# Designing a minibinder against a DUF5018 domain

A tryptophan sits on one of the strands at this site, with aliphatic side chains, arginines and acidic residues around it. It belongs to the target, a DUF5018 domain-containing protein from Echinicola strongylocentroti, and the binder is a 72-residue minibinder. Every structure and binding effect here is computed, not measured.

Target sequence: MDLSQYGDTAFLLDARLFRLEEADRQVWEEDGVVTGARRVFISEGAAVIDNDNFTATITISEENADYLSLLGITFTHRAMKIEPVGDAPRAGIPADFSDRSFVYTVHSADGTTHDWTVFVEVEGEGAGN

Starting binder: MNEFLKKLKEKIDSSKSIQEVQESFDGEEFKFSKEDKEKMKELIEEMEEKFGVTADEPSGTLAEIVVVVYLN

Folding the sequences together gives this model.
């Protein structure tokens, strides 16, 4: 009915990146080939969240930059829904993060939305002046 | 008659959040065949549509299953 009493929850609390490692745990078997994978989170601490500009900045180490072509993203939030905009990678599904900037529409139960921009930074890049 | 797929469908339908679905599978080991692949992708899409994301927990058995399904 009137959802305004629940407040605006269209905010990201955190965002993390993971890479994949081969795992012994058998989850998938096809034509005699067994594929198991586990997530290895590579984010350097919590994302830097800017609630005024709706940005979340994830930092990874320079040594992990080689994995940008196949990472997954997860969000910590209390929103009703988070939708990728355009070609932004779907949460939980490995994809190419080489563009390092992605937009997600975050929906509150009260009908409010905010478009959040998620940035990926590689530690040490651009630090030299 | 894959029991995991039945359980997943029931939990998607009955749960109010993706966390409730994910908690239902904690500690379980799962093995899938290629016959399960399309049904699994269909259920993942249903989950994504209902909850807005496929998985948003840093760890969880269900999140690992989603990863493996889409790698293959």
């Amino acid at each position: 009915m009137d959802l305004s009493q629940y407040g605006d929850t269209a905010f990201l609390l955190d965002a993390r990146l993971f890479r994949l490692e081969e795992a012994d745990r058998q989850v998938w078997e096809e034509d005699g080939v067994v594929t198991g994978a586990r997530r290895v989170f590579i984010s350097e601490g919590a994302a830097v969240i800017d609630n005024d500009n709706f940005t979340a900045t994830i930092t990874i180490s320079e040594e992990n930059a080689d994995y940008l072509s196949l990472l997954g993203i997860t969000f910590t939030h209390r929103a009703m829904k988070i939708e990728p905009v355009g070609d932004a990678p779907r949460a939980g599904i490995p994809a190419d993060f080489s563009d390092r900037s992605f937009v997600y529409t975050v929906h509150s139960a009260d009908g409010t939305t905010h478009d959040w921009t998620v940035f990926v930074e590689v530690e040490g890049e651009g630090a030299g002046n | 008659m894959n029991e995991f797929l039945k359980k997943l469908k029931e939990k998607i339908d009955s749960s109010k959040s993706i966390q409730e679905v994910q908690e239902s599978f904690d500690g379980e080991e799962f093995k899938f065949s290629k016959e399960d692949k399309e049904k699994m992708k269909e259920l993942i899409e249903e989950m994504e549509e209902k909850f807005g994301v496929t998985a948003d927990e840093p760890s969880g058995t269900l999140a690992e299953i989603v990863v493996v399904v889409y790698l293959n």

In the starting model, the binder's helix 4 lays Val67, Val68, Tyr70 and Leu71 across the target's Leu20, Val27, Ala37, Ile93 and Pro94. Binder Phe32, in a loop, leans on the target's Trp28, and helix 3 supplies salt bridges. Each round mutates the parent sequence, meaning the best binder so far.

## Helix 4 and the nearby loops

Round 1 combines asparagine in place of Glu28, tyrosine in place of Phe30, leucine in place of Val67 and aspartate in place of Tyr70. With these applied, contact with the target is predicted to weaken. The first two are loop positions near the target's Arg25 and Val27. On helix 4, Val67 nestles among the target's Phe18, Leu20, Arg39 and Pro94, and Tyr70 covers its Ile93. The variant has no reliable placement. A carboxylate beside isoleucine is a plausible cost, but no mutation can be singled out.

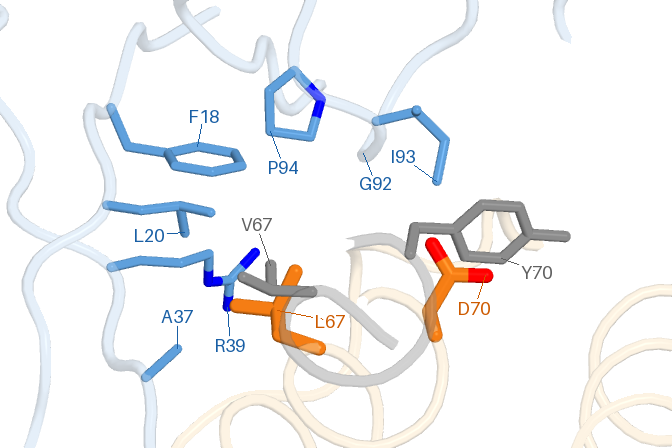
Leucine in place of Val67 and aspartate in place of Tyr70, with old side chains gray, new ones orange, and target residues including Leu20, Ile93 and Pro94 blue. Throughout, dashed lines are the polar contacts of just the one model drawn; the text counts only contacts that most of the models share.

In round 2, predicted binding, given isoleucine in place of Glu57, stays about level. This loop residue hydrogen bonds to the target's Arg39 through its backbone both before and after, which probably explains why the side chain matters little in this pose. The parent sequence stays.

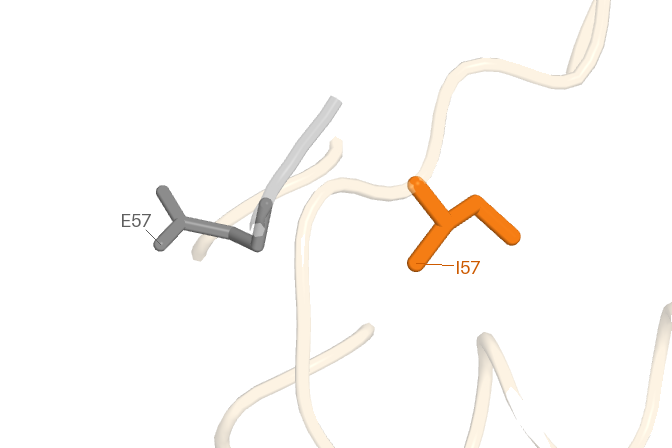
Isoleucine in place of Glu57, with the old binder laid onto the new pose and no target residue close enough to draw.

Introducing leucine in place of Ala63 in round 3 is expected to lower binding. The alanine, on helix 4, only grazes the target's Arg39, and the leucine variant cannot be placed with confidence. There may be too little room for a larger side chain, and alanine stays.

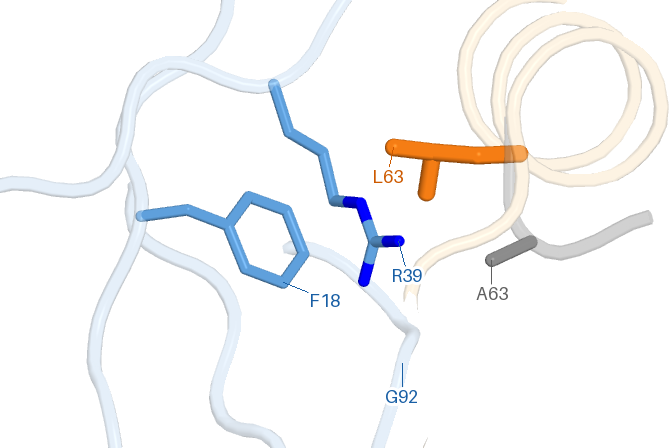
Leucine in place of Ala63, with the target's Phe18, Arg39 and Gly92.

Round 4 tries lysine in place of Ala55: a worse binder, by prediction. This loop alanine lies at the fringe of the target's Ala91 and Gly92, which offer no charge to pair with a lysine. That mismatch is only a guess, since the variant's pose is uncertain. The mutation is dropped.

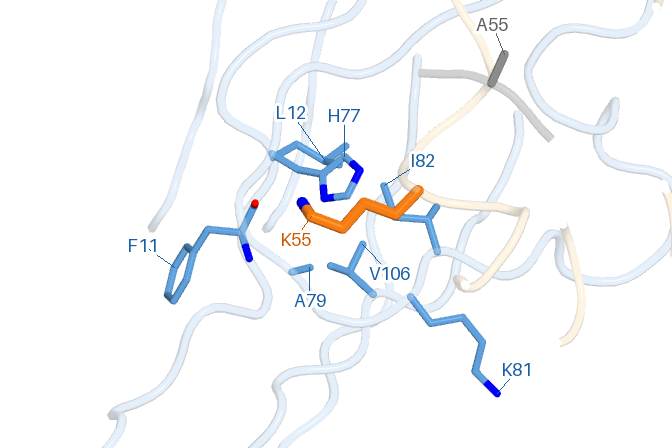
Lysine in place of Ala55, laid onto the earlier design's pose, with target residues including His77, Ala79 and Lys81.

Round 5, with alanine in place of Val67, is modelled as likely tighter than the parent sequence. The valine's contacts with the target's Phe18, Leu20, Arg39 and Pro94 give way to a methyl group against its Ala37, and the binder shifts. Binder Phe30 now meets target Val27, binder Glu48 reaches target Ile93, and binder Ala55 pairs its backbone with that of target Met80.

The valine looks well packed, yet it may be propping the helix away from a better fit. Ala67 is carried forward.

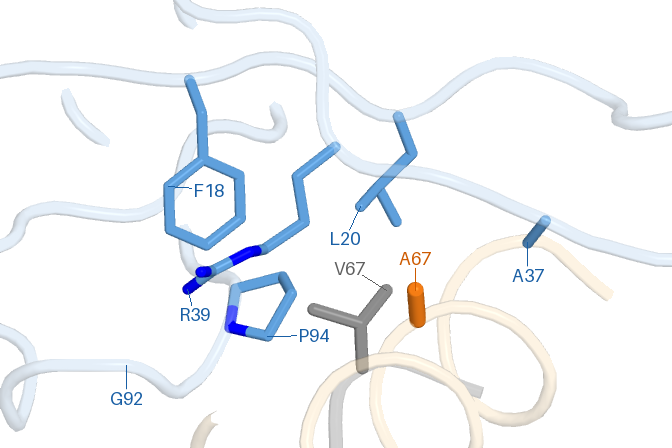
Alanine in place of Val67, with target residues including Phe18, Leu20, Ala37 and Pro94.

When aspartate in place of Glu57 is applied in round 6, modelled contact with the target weakens. In the shifted pose, this loop glutamate lies against the target's Thr74 and Ala91. Aspartate keeps the charge but is one methylene shorter, so it may lose that packing or alter the loop's shape. No dependable pose settles the question, and Glu57 stays.

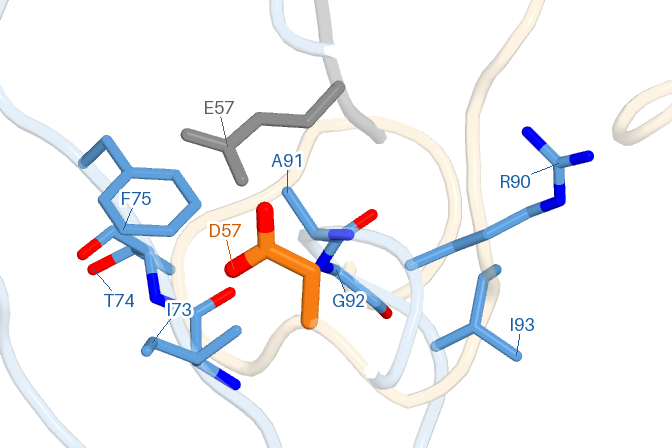
Aspartate in place of Glu57, laid onto the earlier design's pose, with target residues including Thr74, Arg90 and Ala91.

In round 7, computed binding, given alanine in place of Phe32 and phenylalanine in place of Tyr70, drops. Loop position 32 still touches the target's Trp28 and bonds to the backbone of its Glu29, but loses the backbone bond to its Val27. On helix 4, position 70 keeps target Ile93 and loses target Pro94.

The binder moves again, picking up the target's Phe18 and Arg38 while giving up contacts that include its Met80 and Thr74. Either mutation could drive this exchange, and neither is kept.

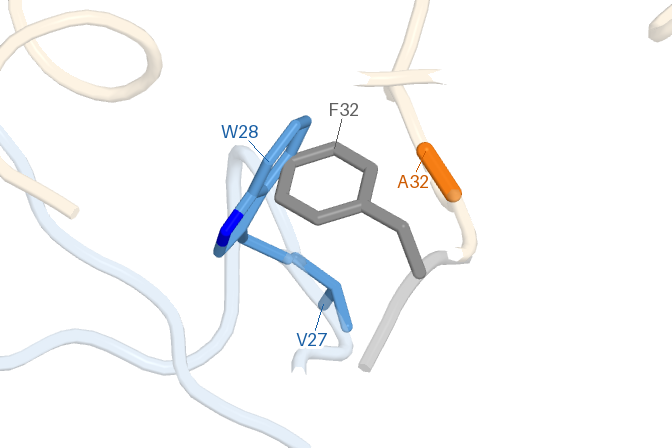
Alanine in place of Phe32, beside the target's Val27 and Trp28.

Introducing asparagine in place of Leu71 in round 8 is predicted to lower binding sharply. Near the end of helix 4, the leucine rests on the target's Leu20, Glu22 and Ala37, whereas the variant finds no convincing pose. Asparagine is similar in size but polar, so the likely problem is an amide, costly to strip of water, facing a largely nonpolar patch. Leucine stays.

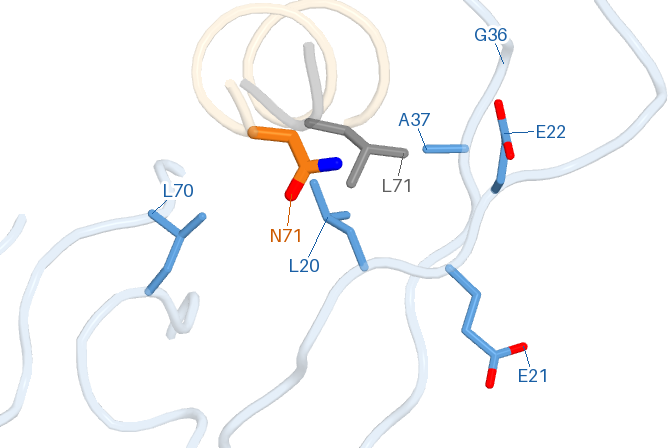
Asparagine in place of Leu71, with target residues including Leu20, Glu22 and Ala37.

Round 9 brings leucine in place of Phe30, lysine in place of Glu57, glutamine in place of Glu64 and valine in place of Ala67: a worse predicted binder. In the parent sequence, these positions touch the target's Val27, Thr74, Arg25 and Ala37, respectively. Glutamine cannot keep the salt bridge to target Arg25, and valine restores the bulk removed in round 5. Both are reasonable suspects, but the variant's placement is unresolved, and the set is discarded.

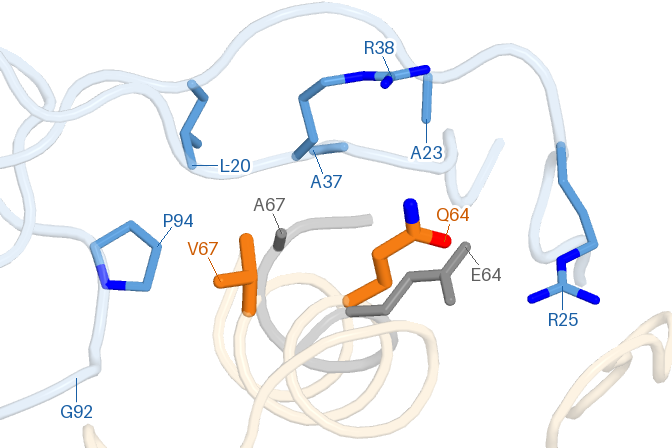
Valine in place of Ala67 and glutamine in place of Glu64, with target residues including Arg25, Ala37 and Arg38.

## The binder's loops and the edges of the site

Round 10, with phenylalanine in place of Pro58, is modelled as likely far tighter than the parent sequence. The loop proline sits against the target's Gly92 and Ile93, while the phenylalanine makes no lasting target contact.

The gains lie elsewhere. Binder Ala55 trades its backbone bond with target Met80 for one with target Ala91, binder Thr54 meets that same alanine, and binder Glu45 forms a salt bridge with target Arg90. Binder Glu48 loses its packing against the target's Arg90 and Ile93. Proline restricts the backbone, so replacing it may let the loop settle differently, although the new ring could also act within the binder. Phe58 is carried forward.

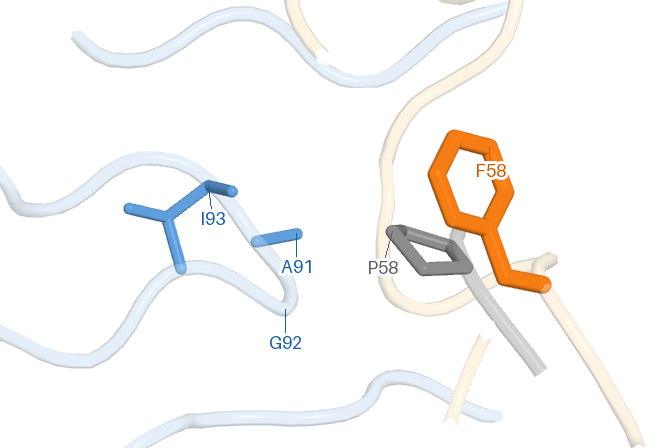
Phenylalanine in place of Pro58, with the target's Ala91, Gly92 and Ile93.

Round 11 uses glycine in place of Glu28, valine in place of Glu29, valine in place of Ala67 and serine in place of Asn72. With these applied, contact with the target is expected to weaken. Loop positions 28 and 29 remain marginal, and position 72 leaves the target's Trp28.

Val67 reaches the target's Leu20, Arg39 and Pro94 again, and other binder residues gain its Trp28 and Glu30. However, binder Ala55 loses its hold on target Ala91 and Gly92. This fits the idea that bulk at 67 displaces the loop, without isolating it. The parent sequence stands.

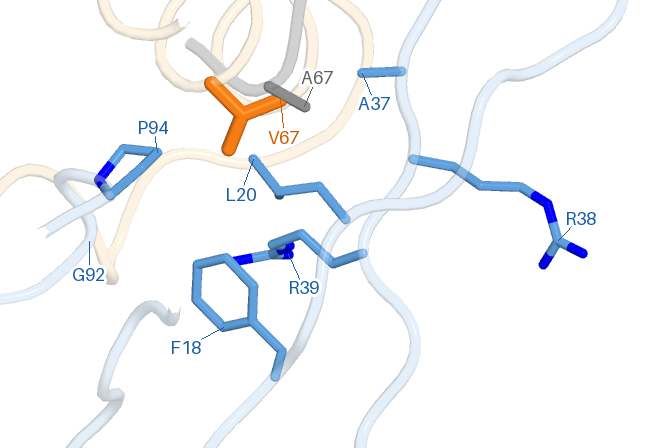
Valine in place of Ala67, with target residues including Leu20, Ala37, Arg39 and Pro94.

In round 12, predicted binding, given aspartate in place of Glu29, alanine in place of Glu48, serine in place of Asp56 and asparagine in place of Leu71, drops steeply. Asp29 gains a salt bridge to target Arg25, while Ala48 forfeits one to target Arg90.

In the loop, Asp56 lies against the target's Thr74 and hydrogen bonds to the backbones of its Phe75 and Ala91. Serine retains only packing with that alanine. Asn71 loses target Glu22 and is already very costly alone in round 8, so the loop's share of the damage is unknown. None of these is kept.

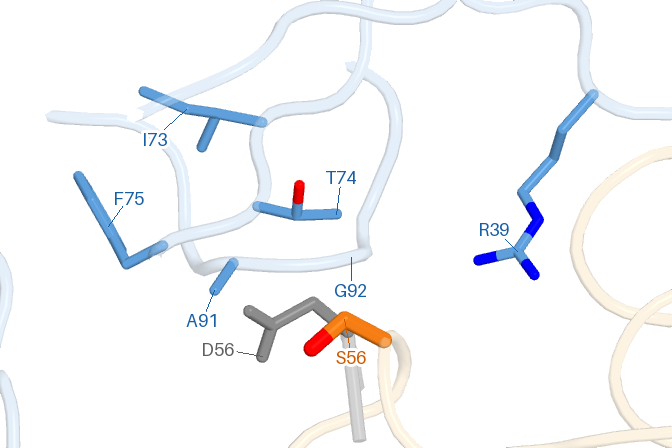
Serine in place of Asp56, with target residues including Thr74, Phe75 and Ala91.

Introducing arginine in place of Ser33 and leucine in place of Glu48 in round 13 is predicted to raise binding. The loop serine only skims the target's Trp28 and Glu30, whereas arginine has the reach and charge to pair with that glutamate. On helix 3, leucine gives up the salt bridge to target Arg90 and sits loosely near it and target Ile93. The gain could come from the new ion pair or from a less polar neighbor for the isoleucine. Both mutations enter the parent sequence.

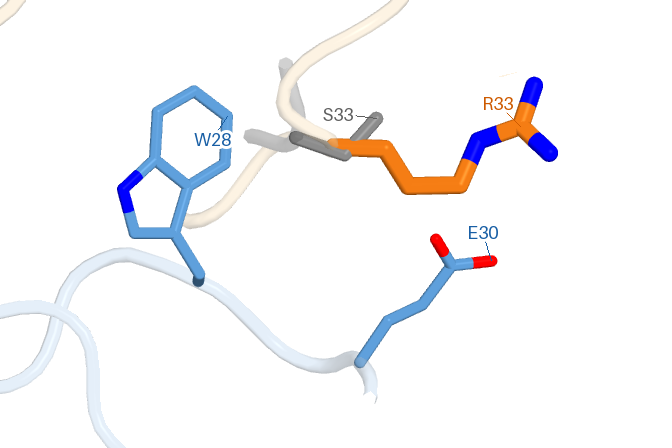
Arginine in place of Ser33, beside the target's Trp28 and Glu30.

## The C-terminal end and its surroundings

Round 14 tries leucine in place of Phe30, serine in place of Arg33, serine in place of Thr54 and tyrosine in place of Leu71: a better binder, as computed. Tyrosine keeps the leucine's contacts with the target's Leu20, Glu22 and Ala37 and extends to its Glu21 and Thr35. A broad ring with a polar tip seems suited to a nonpolar patch with a polar rim.

In the loops, Leu30 still covers target Val27, and Ser54 just brushes target Ala91. Ser33 surrenders the salt bridge to target Glu30, so that pair appears dispensable here. Tyrosine is the most visible explanation, but it is not tested alone. All four mutations are carried forward.

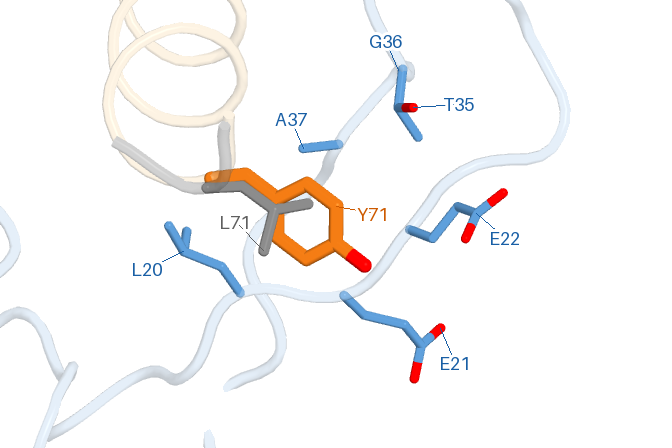
Tyrosine in place of Leu71, with target residues including Leu20, Glu21, Glu22 and Thr35.

Round 15, with serine in place of Ala67, is modelled as roughly on par with the parent sequence. Serine keeps the contact with target Ala37 and loses the one with target Arg38. Tolerance of a hydroxyl suggests that small size matters more than hydrophobicity at this spot on helix 4. Alanine stays.

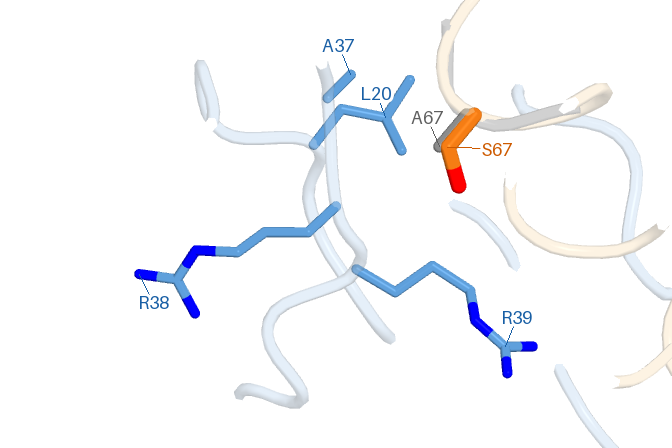
Serine in place of Ala67, with the target's Leu20, Ala37, Arg38 and Arg39.

When phenylalanine in place of Ser54 is applied in round 16, contact with the target is predicted to weaken greatly. The serine hardly reaches target Ala91, and the ring finds no stable partner on the target. Meanwhile, binder Asp56 loses its backbone bond to that alanine. A bulky residue here probably distorts the loop, so a position with little direct contact can still be tightly constrained. Serine is retained.

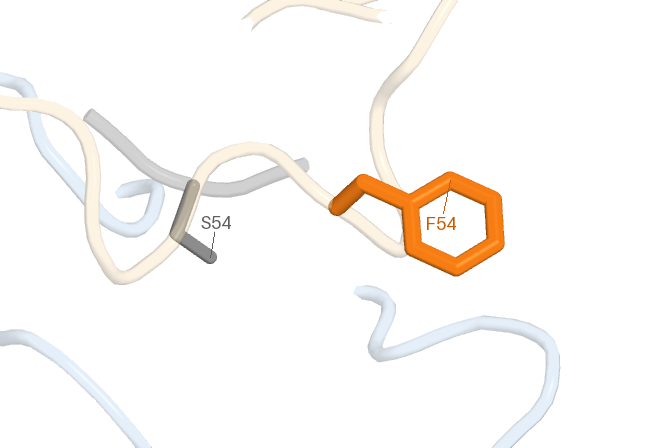
Phenylalanine in place of Ser54, with the old binder laid onto the new pose and no target residue near enough to show.

In round 17, computed binding, given aspartate in place of each of Lys34, Glu45 and Glu64, plus isoleucine in place of Asn72, drops. The shorter acids at 45 and 64 keep their salt bridges to the target's Arg90 and Arg25, and position 34 on helix 3 loses only a faint touch on target Val34.

The clearest change is at the terminus. Asn72 lies against the target's Val34 and Thr35 and hydrogen bonds to the threonine's backbone, while isoleucine holds neither residue. Losing the amide may explain the result, though the shorter acids could contribute. The set is dropped.

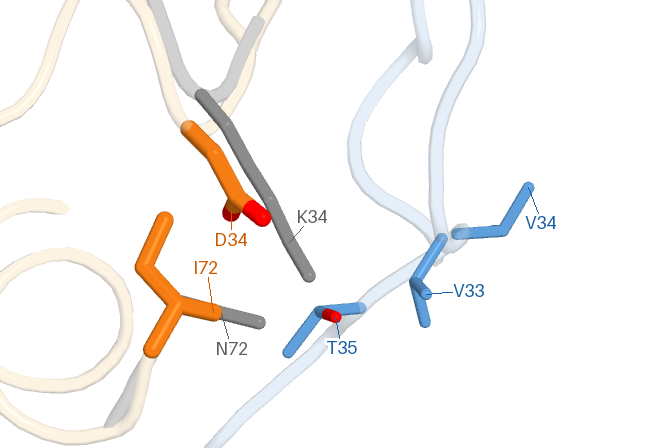
Isoleucine in place of Asn72 and aspartate in place of Lys34, with the target's Val33, Val34 and Thr35.

Introducing tyrosine in place of Val66 in round 18 is expected to lower binding by a large margin. The helix 4 valine lightly contacts the target's Gly92, Ile93 and Pro94. Tyrosine presses on that glycine and adds a hydrogen bond to target Arg39.

In exchange, binder Asp56 loses its backbone bond to target Ala91, binder Ala67 leaves target Arg38, and binder Val68 leaves target Ala37. The ring seems to act as a wedge, and valine stays.

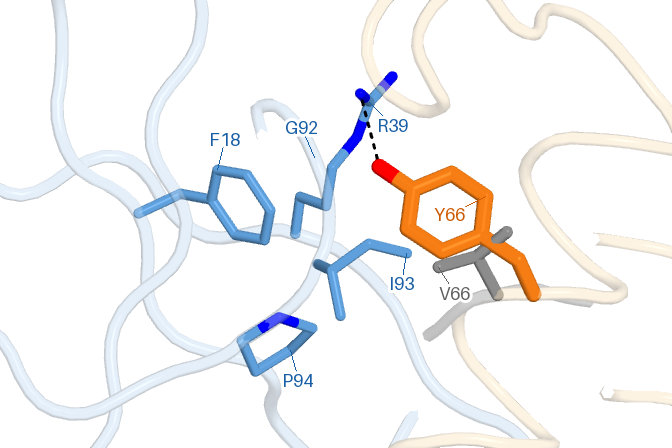
Tyrosine in place of Val66, with target residues including Arg39, Gly92 and Ile93.

## The whole interface

The best design overall comes from round 14 and is predicted to bind far better than the start. It carries leucine in place of Phe30, leucine in place of Glu48, serine in place of Thr54, phenylalanine in place of Pro58, alanine in place of Val67 and tyrosine in place of Leu71.

Final binder: MNEFLKKLKEKIDSSKSIQEVQESFDGEELKFSKEDKEKMKELIEEMLEKFGVSADEFSGTLAEIVAVVYYN

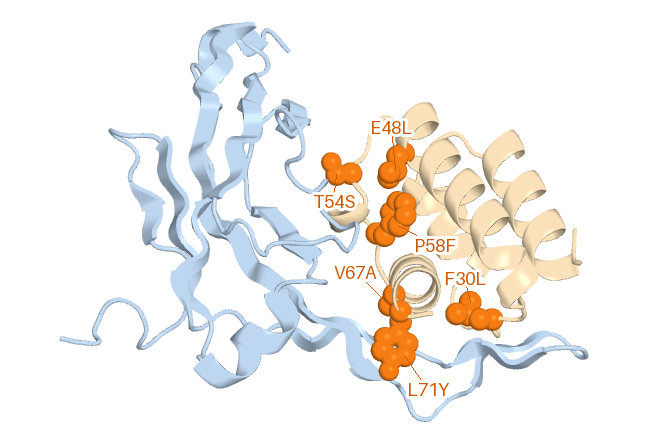
The whole final complex, with the target pale blue, the binder pale orange and side chains that differ from the start as orange spheres.

The predictions favor a helix that lies close to the target, with a small residue, alanine or serine, at binder position 67 facing target Ala37. Around it, binder Val68 covers the target's Val27, Gly36 and Ala37, and binder Tyr70 covers its Ile93 and Pro94. Position 71 does best with a large, mostly nonpolar side chain over target Leu20, with tyrosine in the best design.

They also favor a loop that lets binder Ala55 and Asp56 pair with the backbone of target Ala91, helped by phenylalanine instead of proline at 58. At the edges, the best model has glutamates at 45 and 64 for the target's Arg90 and Arg25, nonpolar residues at 30 and 32 for its Val27, and asparagine at 72 for its Thr35. These edge positions are only mutated in groups, so their preferences are less certain.

The predictions argue against bulk at binder positions 54, 63, 66 and 67, lysine at 55, aspartate at 57 and asparagine at 71. Against this target, they favor side chains that let the helix and loop sit on the surface together, even when those side chains touch little of it themselves.